Mutations in a minibinder against a TfoX/Sxy family protein from Flavobacterium frigidarium

The starting design is an 84-residue minibinder that lays its second helix across strands and loops of the target, a TfoX/Sxy family protein from Flavobacterium frigidarium. Every structure and binding change described here comes from computation, with no laboratory measurement.

Target sequence: MPYNELLSIRITTILLENNCSFKEKKMFGGITFMINDKMCIGAMQDVIMLRVLPEFYDALLEENDVRPMDFIGRITAGFVYIDAEGFKAERQLKRWVAHGLDFA

Starting design: NNNEKRTLKRTLKVGGFIVDVIMTNTSETEAKLFVKSVRRDAEGSVFETEDDVKAFMSFLVDLFEIIYGLKITIKVEGYEDVLQ

Folding the sequences together gives this model.
């Protein structure tokens, strides 16, 4: 499965603009961004995997381009997927990255 | 509760790997997650570095902590065949 190299570059640019220290790891067919040793943002094939603060989780799931993440058949509270329509514009992507940074 | 030492055994398919784990509660709020072995689920699935293994296992800990509501300490072995 190829990862979305362009998306990962876009995320990296935003993180650098925010003076964020991070490590990139190739995982799950994509690039994950480790901040404070936690997976916070992942640039997958055609989605973003995003970790968000608990107080925003339910509200974010009501948005059209946001879906819950599950693991071993169980919903993993605090993790969401963002579909491609939800990060076409740079303003949209910056918003998602900001949520990941607030988590961290 | 009389069953404070509960053990859960799972075989996970995650990230192109098959991971055998044992989780044992050490208190009502804490558990040890023992990764016994890691093998390929797909041809060419490998970790490139030890740091990649650590990141993968840290993510598994986070998921298990969320799902089970426990503080988890991890012990990992049996991944030599999938480390480049």
């Amino acid at each position: 499965m190829p990862y979305n190299e362009l998306l990962s570059i876009r995320i990296t640019t935003i993180l650098l603009e925010n003076n964020c220290s991070f490590k990139e790891k190739k995982m799950f067919g994509g690039i994950t961004f480790m901040i404070n040793d936690k997976m916070c943002i992942g640039a997958m094939q055609d989605v973003i995997m995003l970790r968000v603060l608990p107080e925003f989780y339910d509200a974010l799931l009501e948005e059209n381009d946001v879906r819950p993440m599950d693991f071993i058949g169980r919903i993993t509270a605090g993790f969401v997927y963002i579909d491609a329509e939800g990060f076409k514009a740079e303003r949209q992507l910056k918003r998602w990255v900001a949520h990941g940074l607030d988590f961290a | 509760n009389n069953n404070e030492k509960r053990t859960l055994k799972r075989t996970l398919k995650v990230g192109g790997f098959i991971v055998d784990v044992i989780m044992t509660n050490t208190s009502e709020t804490e558990a040890k997650l023992f990764v016994k072995s890691v093998r390929r689920d797909a041809e060419g699935s490998v970790f490139e570095t030890e740091d990649d293994v650590k990141a993968f296992m840290s993510f598994l800990v986070d998921l298990f902590e969320i799902i089970y509501g426990l503080k988890i300490t991890i012990k990992v072995e049996g991944y030599e065949d999938v480390l480049q």

The binder's Phe56, Phe59, Leu60, Leu63, Phe64, Ile66 and Ile67, with Val14 from its first strand, cover a largely nonpolar target surface that includes Met27, Phe28, Met39, Phe71 and Phe79. Binder Asp52 forms a salt bridge with target Lys25, and binder Asp62 with target Lys38 and Arg51. Mutations are always in the binder, and each design is built on and compared with the best design so far.

The first design is Ile67Leu/Tyr68Lys. Ile67 rests against the target's Phe71, Ile72 and Arg74 and hydrogen bonds to Arg74 through its backbone, while Tyr68 only grazes Ile72 and Arg74. Computed binding goes down, and the pair is dropped. The modelled placement is too uncertain to give new contacts. A lysine near target Arg74 could be repelled, but the altered branching at 67 may matter too.

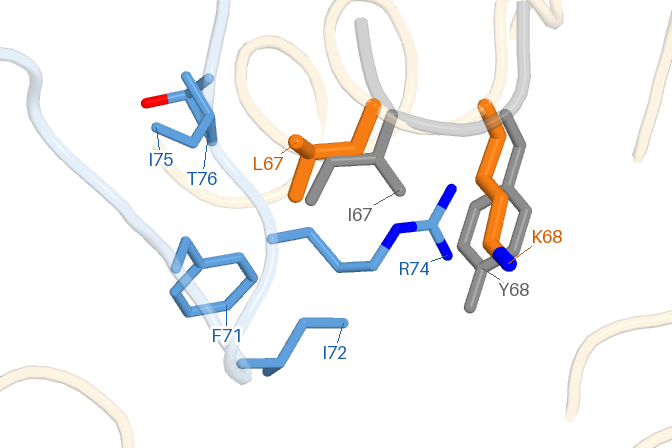
Ile67Leu/Tyr68Lys is overlaid on the earlier pose near target Phe71, Ile72 and Arg74, with old side chains gray, new ones orange and target residues blue. Each close-up shows one of several predicted models, with close polar atoms joined by dashes; the discussion ignores those that don't recur across predictions.

In Val14Trp/Phe56Lys, the old valine contacts the target's Phe28 and Phe71, and the old phenylalanine its Met27 and Phe28. Predicted binding is about the same, so neither mutation is kept. The binder shifts: Trp14 reaches target Met44, Met49 and Phe71 and hydrogen bonds to Tyr81, while Lys56 stays against Met27 and Phe28. Salt bridges to target Lys25 and Lys38 disappear, so gains and losses may cancel.

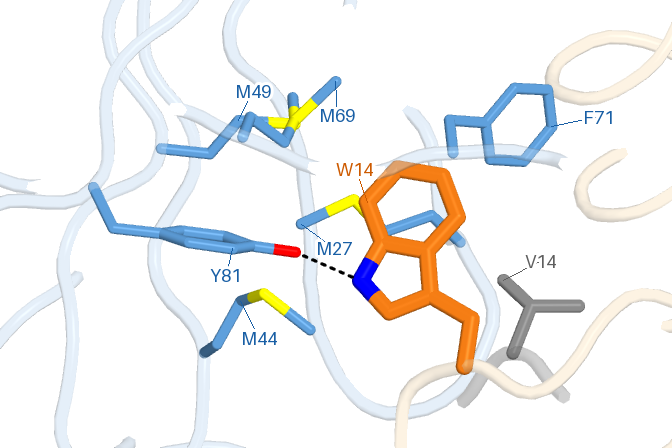
Val14Trp is shown near target Met44, Met49, Phe71 and Tyr81, with the old binder overlaid on the new pose.

Gly44Asn adds a side chain in the binder's first helix, where the glycine has no consistent contact with the target. The calculation disfavors it, and the glycine stays. No reliable binding arrangement emerges, and the contacts offer no explanation.

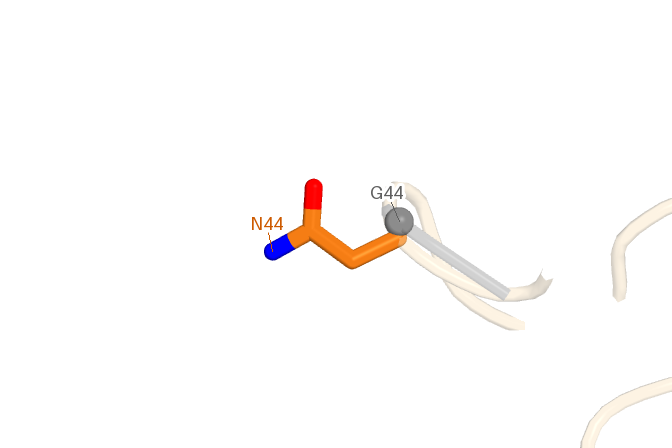
Gly44Asn is overlaid on the earlier pose, with no target residue near enough to draw.

Asp62Glu lengthens the acid that pairs with the target's Lys38 and Arg51. The modelled interaction gets weaker, and the mutation is set aside. The binder's position is uncertain, but since the charge is unchanged, the extra methylene may put the carboxylate out of register with its partners.

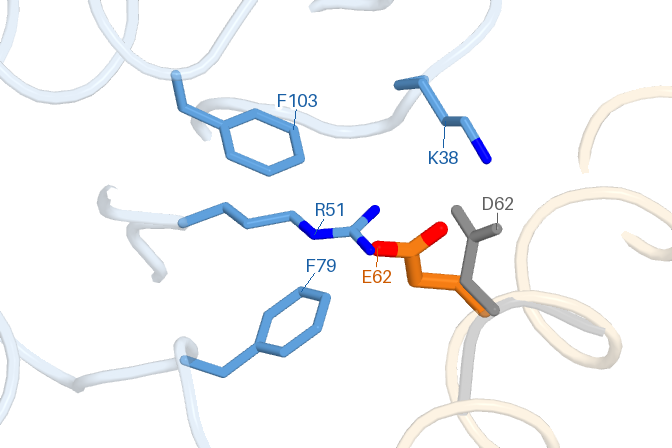
Asp62Glu is overlaid on the earlier pose beside target Lys38 and Arg51.

Glu48Gln/Ser58Tyr changes two peripheral residues, which lightly brush the target's Lys26 and Asp37 respectively. The predicted effect is strongly negative, and both are discarded. There is no dependable pose to inspect. Losing an acid near a lysine, or crowding the interface edge with a ring, could each be responsible.

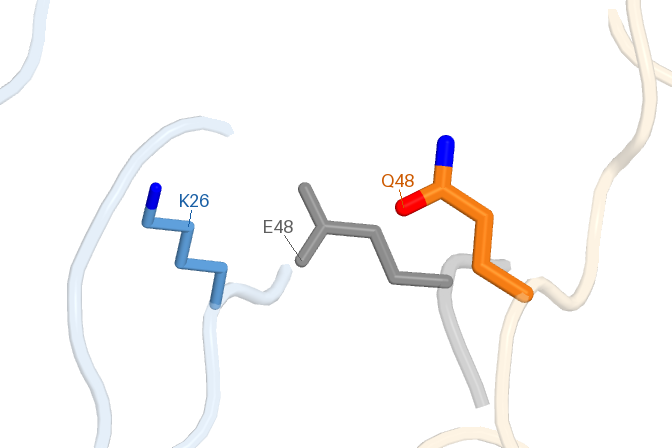
Glu48Gln is overlaid on the earlier pose next to target Lys26.

Next comes Leu33Glu/Leu63Val. Leu33, in the first helix, has no lasting target contact, whereas Leu63 sits against the target's Phe71, Thr76 and Phe79. Computed binding goes up sharply, making this the best design so far, and both mutations carry forward. Val63 keeps Phe71 and Thr76, and Glu33 just reaches target Ile72. Binder Val14 loses its contacts, but binder Asp41 meets target Phe28, and Gly44 forms backbone hydrogen bonds with target Phe28 and Gly29. The smaller valine may let the binder settle differently, though neither mutation is tested alone.

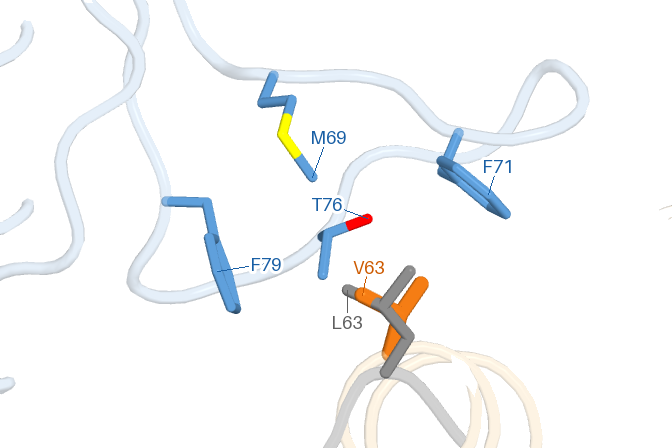
Leu63Val is shown among target Met69, Phe71, Thr76 and Phe79.

Asp52Glu extends the acid that forms a salt bridge with target Lys25. It is predicted to diminish binding and is not retained. Glu52 still touches Lys25 but no longer bridges to it, and the binder's Asp51 loses its salt bridges to target Lys23 and Lys25. This cluster of charges seems to need an acid of aspartate's length.

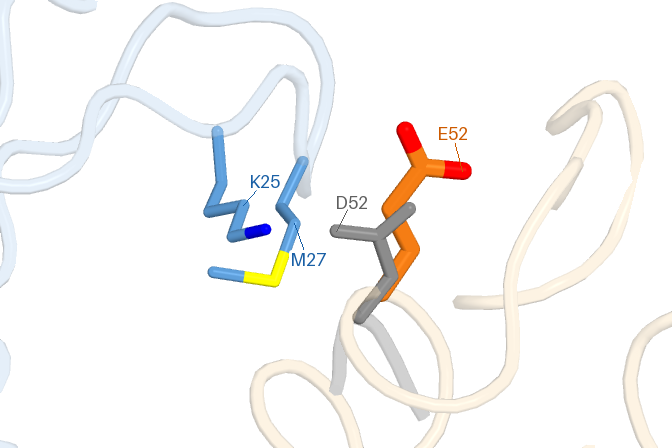
Asp52Glu is shown beside target Lys25 and Met27.

Ile67Gln puts an amide where isoleucine lies against the target's Phe71 and Arg74. The predicted effect is negative, so isoleucine remains. Gln67 hydrogen bonds to the backbone of both residues and to target Thr76, but nonpolar contact with Phe71 is lost here and at binder Phe64. The new bonds probably do not repay that loss and the cost of stripping water from the amide.

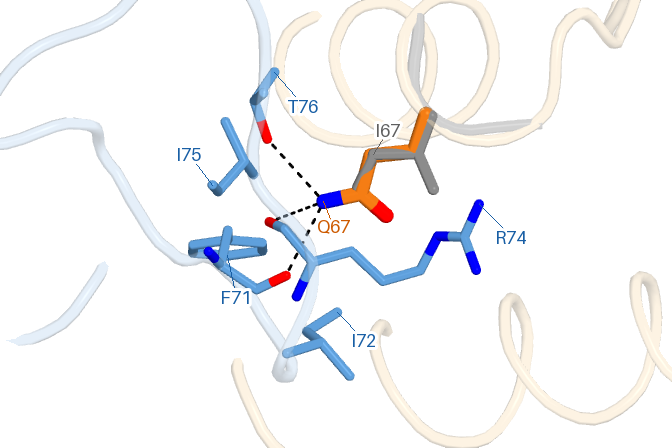
Ile67Gln is shown with target Phe71, Arg74 and Thr76.

Phe56Leu/Tyr68Glu replaces two aromatic residues. Phe56 covers the target's Met27 and Phe28, and Tyr68 now leans on its Ile72 and Arg74, with a hydrogen bond to the arginine. The modelled interaction gets much weaker, and the pair is rejected. Leu56 keeps the same partners, while Glu68 forms a salt bridge with Arg74 but leaves Ile72. An exposed ion pair may be poor compensation for lost ring surface at either position.

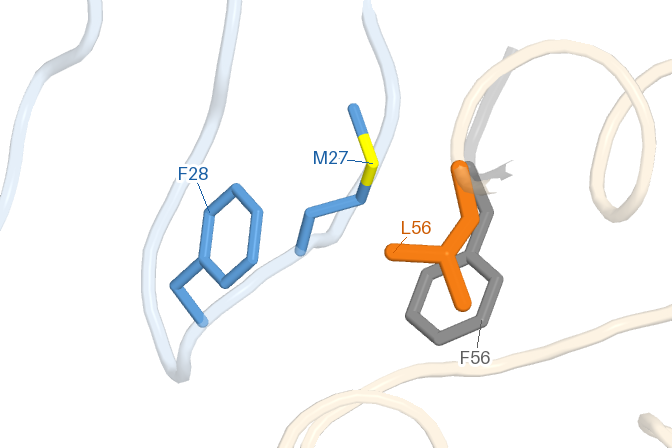
Phe56Leu is shown against target Met27 and Phe28.

Phe59Met alters a central residue that contacts the target's Phe28, Met39 and Phe79. Computed binding is essentially unchanged, and phenylalanine is retained. Met59 keeps those partners and adds target Met49, suggesting that a flexible nonpolar chain fills this site about as well as a ring.

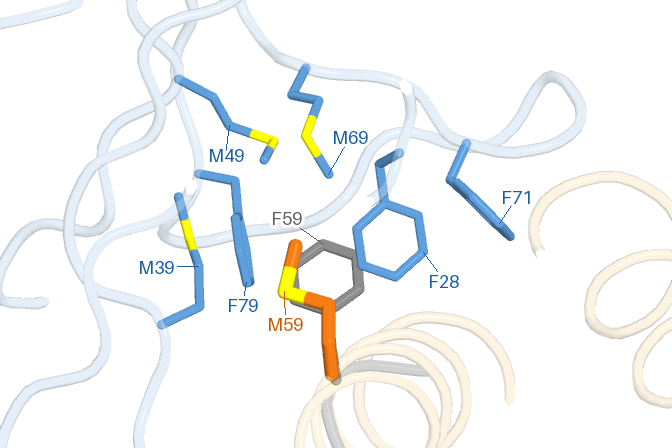
Phe59Met is shown among target Phe28, Met39, Met49 and Phe79.

Gly44Asn is tried again, now with the glycine's backbone hydrogen bonded to that of target Phe28 and Gly29. The calculation favors it, and it joins Glu33 and Val63 in the best design so far. Asn44 preserves those bonds and also rests against Phe28, while binder Phe47 and Asp52 gain contact with target Met27. The contrast with the earlier attempt probably arises because position 44 now lies at the interface, where a side chain has something to touch.

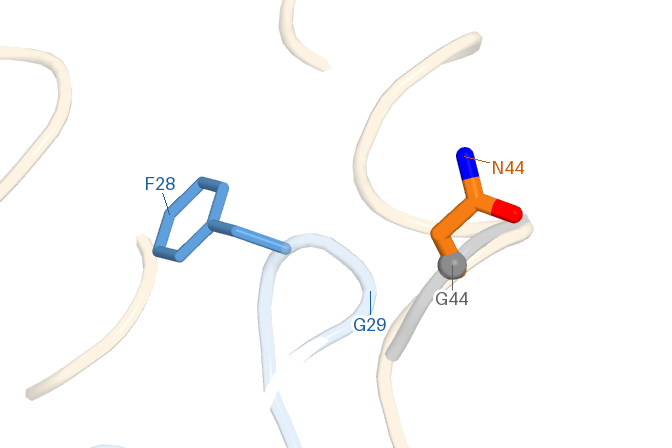
Gly44Asn is shown beside target Phe28 and Gly29.

In Glu33Asp/Phe64Met, the original glutamate skims target Ile72, and the phenylalanine contacts both Phe71 and Ile72. Computed binding goes down, so the pair is left behind. Asp33 sits more fully against Ile72 and Met64 keeps both partners, but binder Phe47 and Asp52 lose target Met27. That distant loss may contribute, though this design cannot show which mutation causes it.

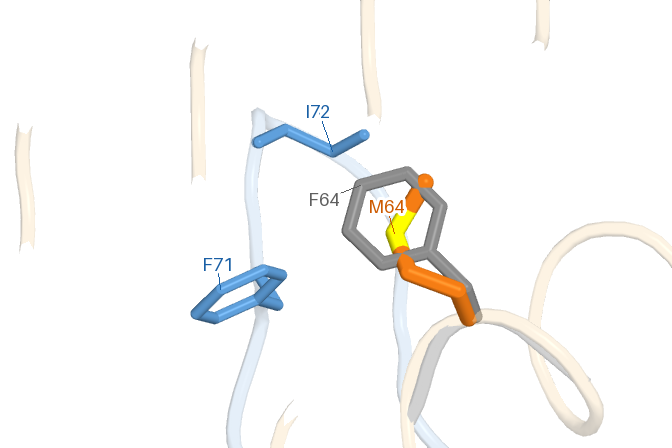
Phe64Met is shown next to target Phe71 and Ile72.

Leu60Tyr/Ile67Ser introduces hydroxyl groups where Leu60 meets the target's Phe28 and Phe71, and Ile67 its Phe71, Arg74 and Thr76. The calculation strongly disfavors the pair, and it is dropped. Tyr60 retains its neighbors, while Ser67 trades nonpolar contact for hydrogen bonds to target Arg74, Ile75 and Thr76. This resembles the glutamine result at 67, although the bulkier tyrosine may share the blame.

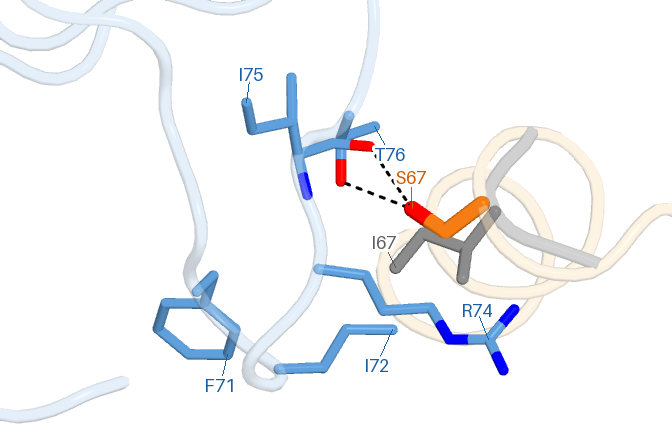
Ile67Ser is shown with target Phe71, Arg74, Ile75 and Thr76.

Asp52Ala/Leu60Phe removes the acid that bridges to target Lys25 and touches Met27, and enlarges the leucine lying against target Phe28 and Phe71. The pair is predicted to diminish binding and is not adopted. Ala52 hardly reaches its partners, and Phe60 contacts the same rings as leucine. The missing salt bridge is a plausible cause, consistent with Asp52Glu, but crowding at 60 cannot be excluded.

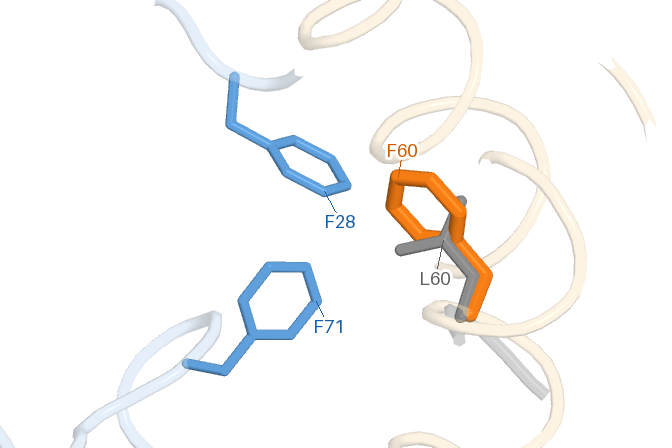
Leu60Phe is shown by target Phe28 and Phe71.

Phe56Tyr adds a hydroxyl to the ring that covers target Met27 and Phe28. Computed binding falls steeply, and phenylalanine stays. Tyr56 keeps both partners, but binder Phe47 and Asp52 lose Met27. The hydroxyl may disturb a snug fit in this pose. Polarity alone is an incomplete explanation, since lysine was tolerated here alongside Trp14 in a shifted pose.

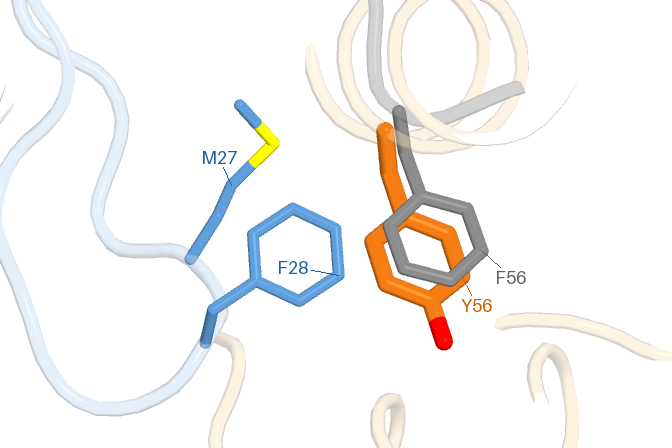
Phe56Tyr is shown against target Met27 and Phe28.

Phe64Met is tested alone, replacing the ring that contacts target Phe71 and Ile72. The modelled interaction gets weaker, and the mutation is not kept. Met64 has the same partners, and binder Phe47 again loses target Met27. A flat ring probably suits this surface better than a flexible chain, which could account for the earlier decline without any effect from Asp33.

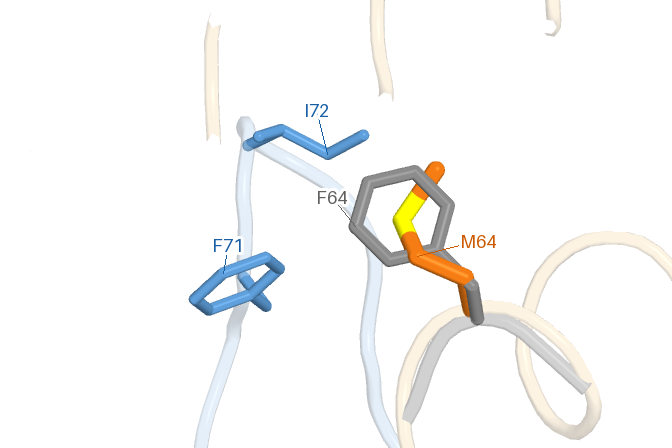
Phe64Met on its own is shown beside target Phe71 and Ile72.

Ser45Tyr enlarges a binder loop residue that touches target Met27 and hydrogen bonds to the backbone of Phe28. The predicted effect is large and negative, so serine remains. Tyr45 contacts target Lys26 and Met27, but serine's hydrogen bond is gone, as are the backbone bonds from binder Asn44 to target Phe28 and Gly29 and from binder Val46 to target Lys26. The ring seems to pry the two backbones apart.

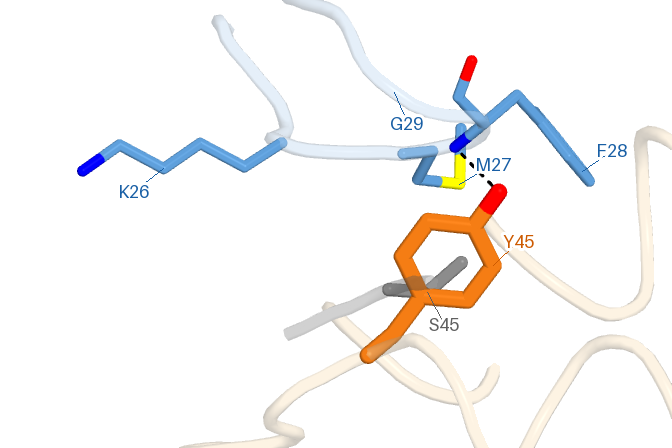
Ser45Tyr is shown along target Lys26, Met27, Phe28 and Gly29.

The best design overall is Leu33Glu/Gly44Asn/Leu63Val, with a confidently modelled interface and predicted binding far above that of the start.

Final design: NNNEKRTLKRTLKVGGFIVDVIMTNTSETEAKEFVKSVRRDAENSVFETEDDVKAFMSFLVDVFEIIYGLKITIKVEGYEDVLQ

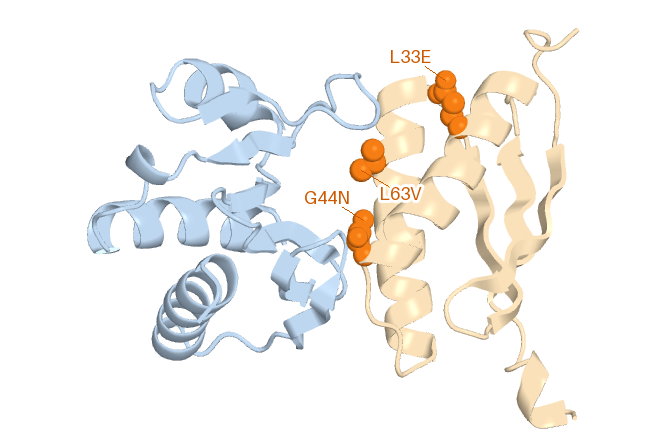
The final complex is shown with the target pale blue, the binder pale orange and the side chains that differ from the start as orange spheres.

The predictions favor a binder that covers the target's Met27, Phe28, Phe71 and Phe79 with well-fitted nonpolar side chains. On the binder's second helix, that means phenylalanine at 56 and 64, phenylalanine or methionine at 59, leucine at 60 and isoleucine at 67. Valine at 63 is favored together with glutamate at 33. Ile66 and Tyr68 complete the cover around target Ile72 to Phe79, though neither is tested alone.

At the edges, the calculations favor short acids, with binder Asp51 and Asp52 facing target Lys23 and Lys25, and binder Asp62 facing target Arg51. They also favor close hydrogen bonding between binder residues 44 to 46 and the target backbone from Lys26 to Gly29, with serine at 45 and, once that segment is seated, asparagine at 44. The changes they argue against are longer acids at 52 or 62, tyrosine at 45 or 56, methionine at 64, and polar side chains at 67, even ones that gain hydrogen bonds.